Client: How does a nanobody grip a surface where a few greasy side chains lie among many charged ones? That is the problem at this site on a EutP/PduV family microcompartment system protein from Streptococcus.

Target: MRKRLLLIGPSDEENIKLLYFLENNTSLHIRPSIMYYDKTILFPSTYLRSPWMKKHLIAMQQNANCVLMLASCKSQRGIYSPNFAKAFRVPSIGVILYDETQLEERVSDCKMELINAGVDEIVELNLKNSVECNRFLQKIRLDDKEGSS

Starting nanobody: EVQLVESGGGVVQPGGSLRLSCAASGFTISTNDMYWYRQAAGIERELIASIFTDGRTWYVDSVKGRFTISRDNSENTMYLQMNSLRAEDTGLYYCAKVAPSGVIRLRGPDGRDLVWGQGTLVTVSS

Consultant: Burying a charge costs it water, so a binder generally has to offer polar partners while covering the nonpolar surface. Every structure and outcome here is computed, with nothing measured in a lab. Each candidate is built on and compared with the best design so far, the reference.

Client: What does R56L/R107M do?

Consultant: It removes positive charges from the binder's CDR2 and CDR3 loops. Their original contacts are unknown, since the starting design has no reliable placement. The candidate ranks lower. Its placement is also uncertain, so contacts cannot explain why.

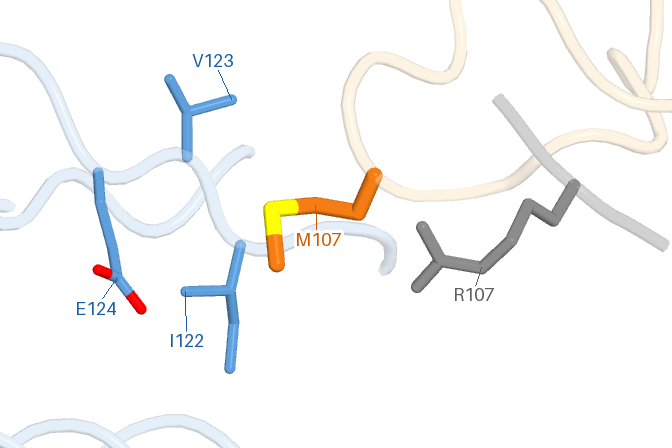
R107M near target Ile122, Val123 and Glu124, with the old side chain overlaid in gray, the new one orange and target residues blue. Only one of the repeated predictions is pictured each time, with dashes for its possible hydrogen bonds; the text follows the consensus of the predictions, so the two can differ.

Client: And S50T, in CDR2?

Consultant: Ser50 likewise has no assignable contacts. Predicted binding is stronger, and S50T enters the reference. The nanobody now docks confidently, with Thr50 just grazing target Ile115. So light a contact explains little; the added methyl may steady the binder itself.

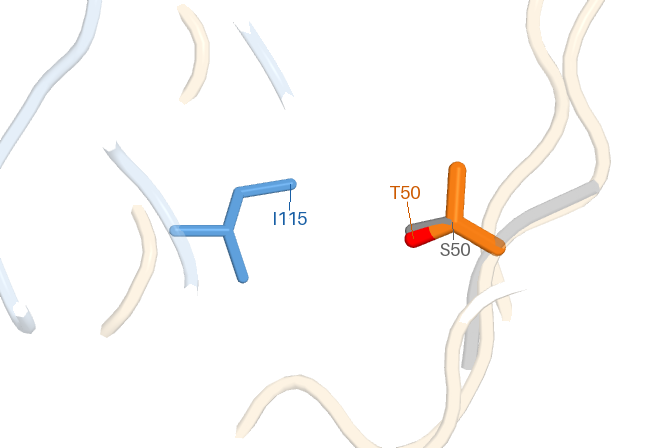
S50T beside target Ile115.

Client: What about D54L/L106I?

Consultant: In CDR2, Asp54 brushes target Glu105 and Ser108. In CDR3, Leu106 rests against target Ile115 and Ile122 and shares a backbone hydrogen bond with Asp120. This is a much poorer predicted binder, with no dependable pose. Lost polarity or altered branching could be responsible.

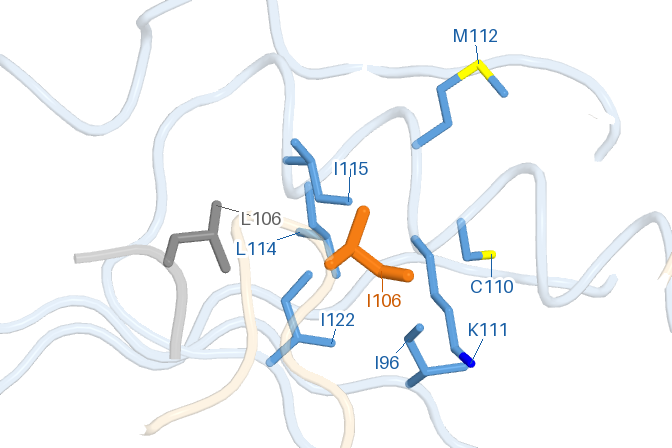
L106I overlaid on the reference pose, near target Lys111, Ile115 and Ile122.

Client: How does I104L fare?

Consultant: Ile104, in CDR3, touches target Lys111 and Ile122, pairing backbones with the latter. Predicted binding is much weaker. No clear docking remains, leaving the cost of such a small change unexplained.

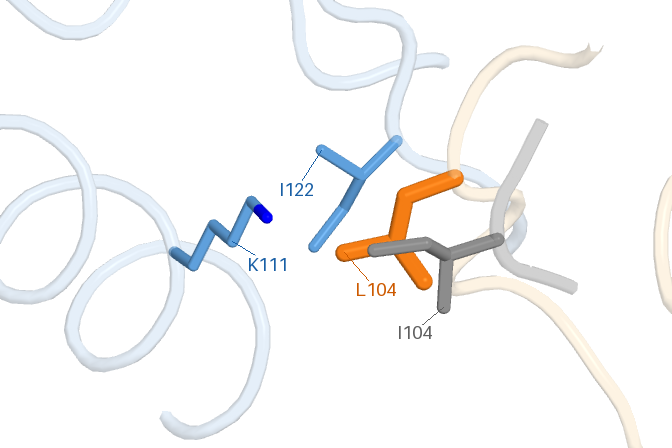
I104L overlaid beside target Lys111 and Ile122.

Client: What happens with R56Y?

Consultant: Arg56 forms a salt bridge with Asp109 on a target helix and hydrogen-bonds to the backbone of target Glu105. The candidate ranks far lower and cannot be placed reliably. Tyrosine lacks the positive charge that probably suits this acidic patch.

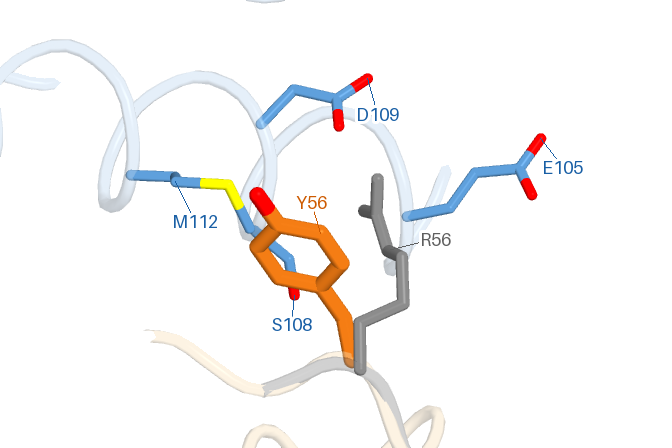
R56Y superimposed near target Glu105 and Asp109.

Client: And L106V?

Consultant: Leu106 covers target Ile115 and Ile122. The mutation is computed to be unfavorable. The pose becomes uncertain, perhaps because valine is too short to span both isoleucines.

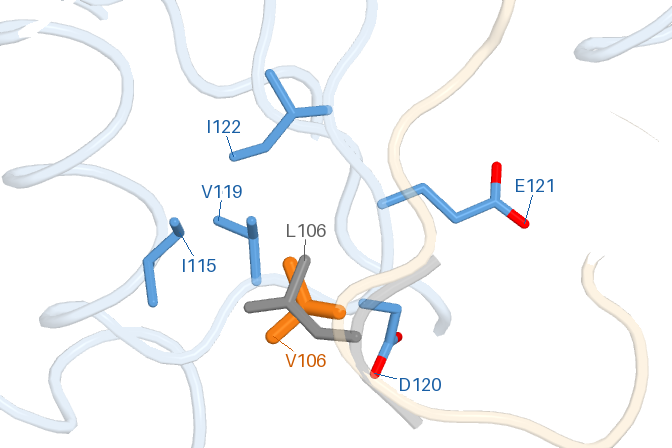
L106V with target Ile115, Asp120 and Ile122.

Client: What about V103Q, in CDR3?

Consultant: Val103 lies against target Glu121, Val123 and Lys139. This candidate is expected to be a much weaker binder. Its contacts are unresolved, but glutamine may be too long for the space.

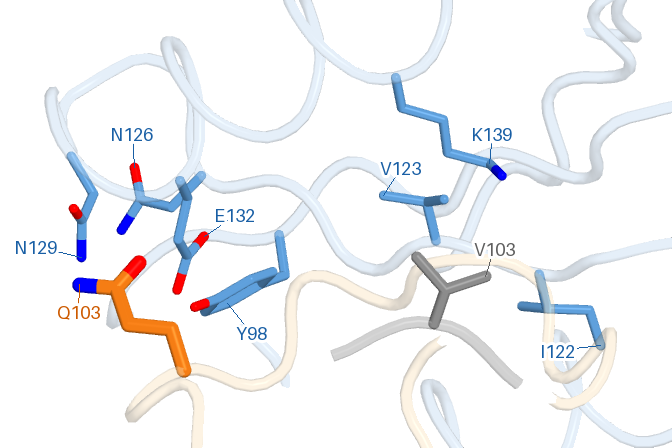
V103Q overlaid near target Ile122, Val123 and Lys139.

Client: How about I104H/R105K?

Consultant: Ile104 sits against target Lys111 and Ile122. Its neighbour Arg105 leans on and salt-bridges target Glu121, close to the like charge of Lys139. The pair ranks far lower, without a trustworthy pose. Either the lost aliphatic surface or the lost guanidinium group could matter.

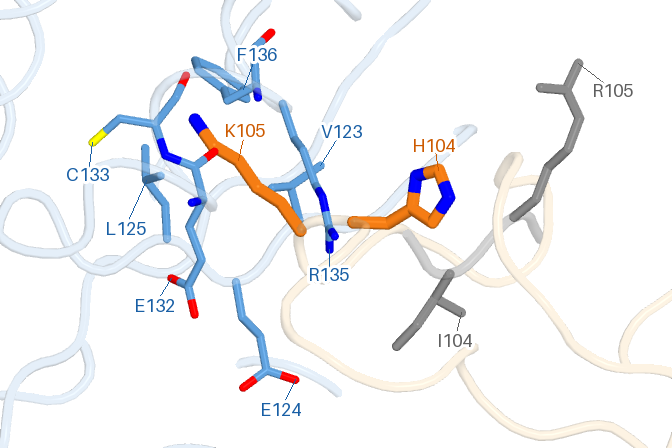
I104H/R105K superimposed near target Val123, Glu124 and Arg135.

Client: What does F52Q/W58L do?

Consultant: Both are CDR2 aromatics. Phe52 covers target Ser108, Lys111 and Met112, while Trp58 touches target Ile115 and hydrogen-bonds to Asn116. Predicted binding is weaker. Docking is unclear; broad rings probably suit this helix face, though their contributions cannot be separated.

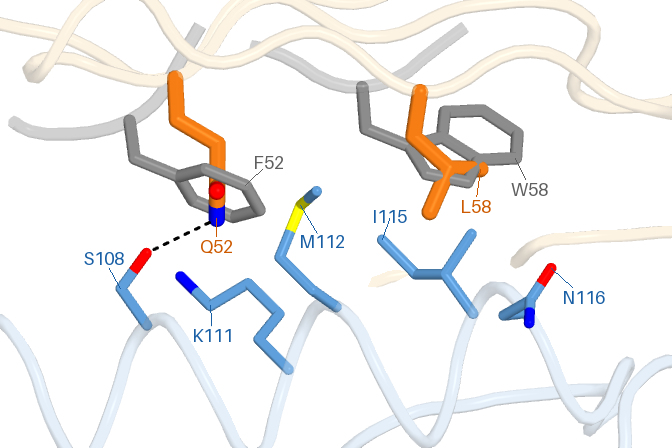
F52Q/W58L with target Ser108, Lys111, Met112, Ile115 and Asn116.

Client: And R105A?

Consultant: Arg105 pairs with target Glu121. The mutation is computed to be strongly unfavorable, and no firm pose emerges. Alanine presumably replaces neither the packing nor the charge.

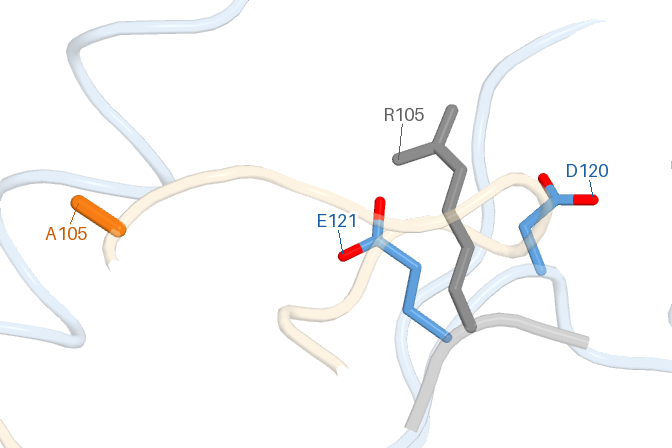
R105A overlaid beside target Asp120 and Glu121.

Client: What comes of F52S/R56H?

Consultant: Phe52 lies over the target helix around Met112, and Arg56 reaches target Glu105 and Asp109. The result is a much poorer predicted binder. Placement is unreliable, plausibly because ring packing and a salt bridge are removed together.

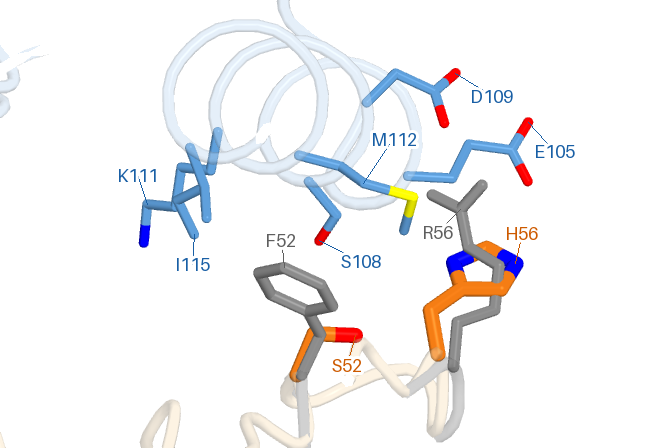
F52S/R56H superimposed near target Glu105, Asp109 and Met112.

Client: How does L106Y compare?

Consultant: Leu106 nestles against target Ile115 and Ile122. Tyrosine ranks far lower. Its contacts cannot be assigned, but a bulky ring with a hydroxyl may fit this aliphatic patch badly.

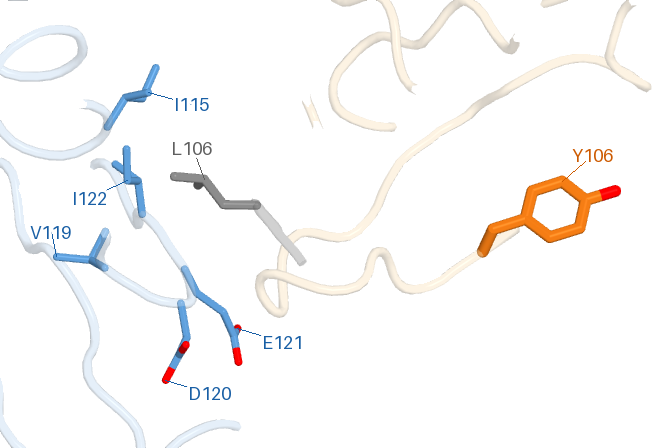
L106Y overlaid near target Ile115, Val119 and Ile122.

Client: And R56I?

Consultant: Arg56 bonds to target Asp109 and the Glu105 backbone. This candidate is expected to be a weaker binder. It has no settled pose, and isoleucine, like tyrosine, probably leaves the aspartate without a partner.

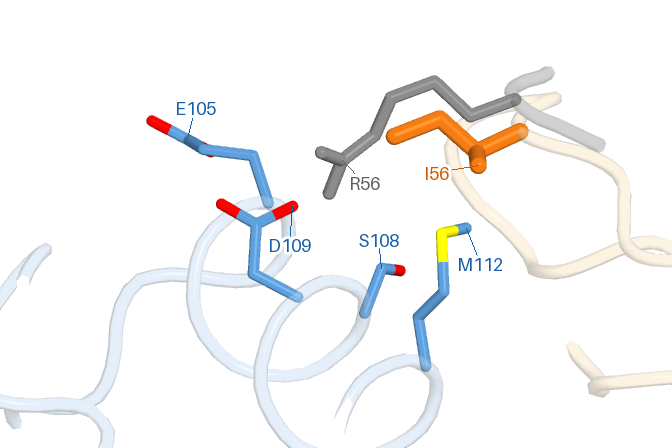
R56I with target Glu105, Ser108, Asp109 and Met112.

Client: What about I104D/L106H?

Consultant: Ile104 and Leu106 both touch target Ile122, and they pair backbones with target Ile122 and Asp120 respectively. Predicted binding is much weaker. Docking is unresolved; burying polar groups on greasy surface is a likely cost.

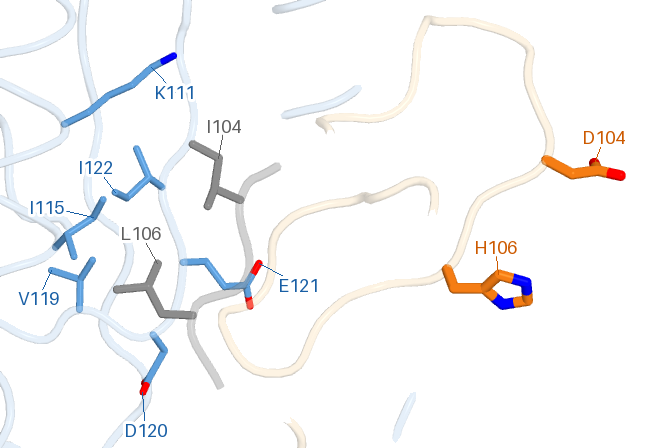
I104D/L106H superimposed near target Lys111, Ile115, Asp120 and Ile122.

Client: What happens with S101G/I104L?

Consultant: Ser101, in CDR3, hydrogen-bonds to target Arg135, and Ile104 touches target Lys111 and Ile122. The candidate ranks far higher, so both mutations join S50T in the reference. Gly101 bonds to target Arg135 through its backbone. Leu104 keeps the packing and backbone bond with target Ile122 but leaves Lys111. Since I104L alone ranks far lower, glycine may let the loop bend to accommodate leucine. No candidate carries S101G as its only new mutation.

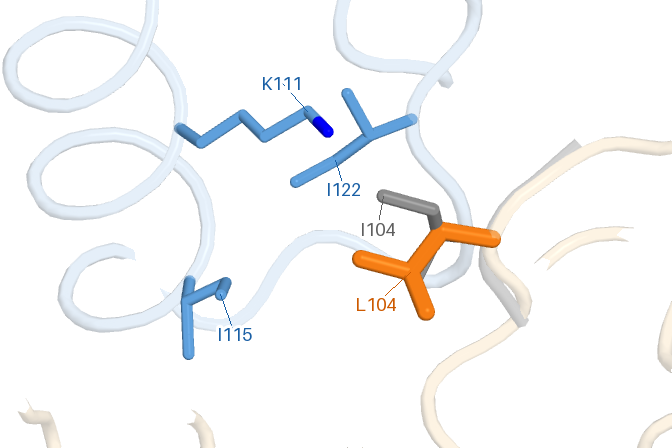
I104L with target Lys111, Ile115 and Ile122.

Client: And V103I/L104I?

Consultant: Val103 contacts target Glu121, Val123 and Lys139, while Leu104 lies on target Ile122. The pair is computed to be strongly unfavorable. Yet those contacts persist, Ile104 regains target Lys111, and binder Leu106 adds target Val119. The contacts do not explain this result.

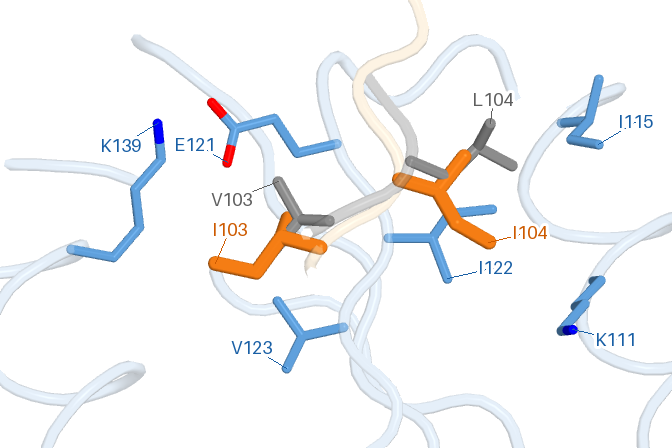
V103I/L104I with target Lys111, Glu121, Ile122, Val123 and Lys139.

Client: How does V103K fare?

Consultant: Val103 sits by target Val123 and the oppositely charged Glu121 and Lys139. Lysine makes a much poorer predicted binder. It touches target Glu121 but brings a positive charge near Lys139. The nanobody shifts, and its Thr53 loses a hydrogen bond to target Glu104. Length and repulsion probably both contribute.

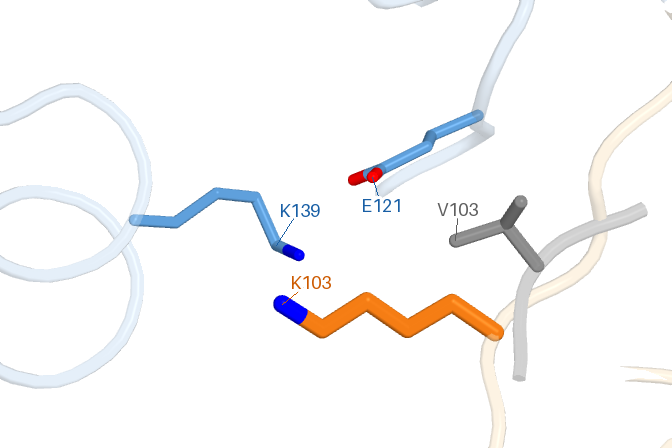
V103K near target Glu121 and Lys139, with the old binder overlaid on the new pose.

Client: What about V103S/P109N?

Consultant: Val103 touches target Glu121, Val123 and Lys139; the binder's Pro109, also in CDR3, has no lasting target contact. Predicted binding is stronger, and this becomes the reference. Ser103 hydrogen-bonds to target Glu121 and Lys139 while still touching Val123, and Asn109 makes no steady contact. Binder Leu104 gains target Ile115, although binder Asp113 nears the like charge of target Glu121. A small hydroxyl plausibly suits the charged pair, but replacing proline could also help the loop.

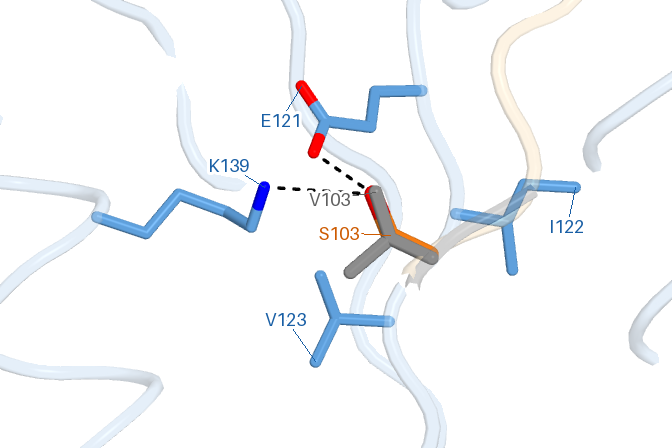
V103S with target Glu121, Ile122, Val123 and Lys139.

Client: Which design ranks highest overall?

Consultant: That one, carrying S50T/S101G/V103S/I104L/P109N. It ranks far above the start and has a confidently predicted interface.

Its sequence: EVQLVESGGGVVQPGGSLRLSCAASGFTISTNDMYWYRQAAGIERELIATIFTDGRTWYVDSVKGRFTISRDNSENTMYLQMNSLRAEDTGLYYCAKVAPGGSLRLRGNDGRDLVWGQGTLVTVSS

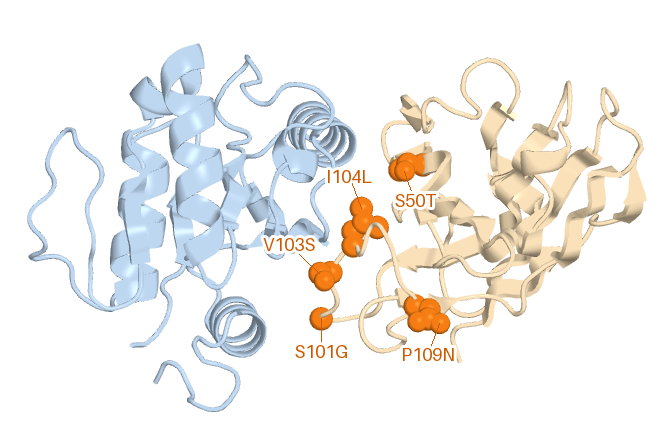
The whole final complex, with the target pale blue, the binder pale orange and side chains that differ from the start as orange spheres.

Client: So what does this target want from a binder?

Consultant: The predictions favor a CDR3 that pairs its backbone with target Asp120 and Ile122, while binder Leu104 and Leu106 cover target Ile115 and Ile122. Leu104 is favored only alongside Gly101. Between the leucines, Arg105 pairs with target Glu121, and binder position 103 appears to need something small, such as a serine that bonds to both neighbouring charges.

On the target helix, they favor the binder's aromatic Phe52 and Trp58 over target Met112 and Ile115, with a positive Arg56 facing target Asp109. Binder Asp33, Arg107 and Asp113 add modelled salt bridges to target Lys111, Asp120 and Lys139 respectively, though no candidate isolates their worth.

They disfavor long side chains at binder position 103, losing arginine at 56 or 105, replacing both CDR2 aromatics, and shorter, bulkier or polar replacements for Leu106. Even exchanging leucine and isoleucine needs care, because the predicted effect can depend on the rest of the loop.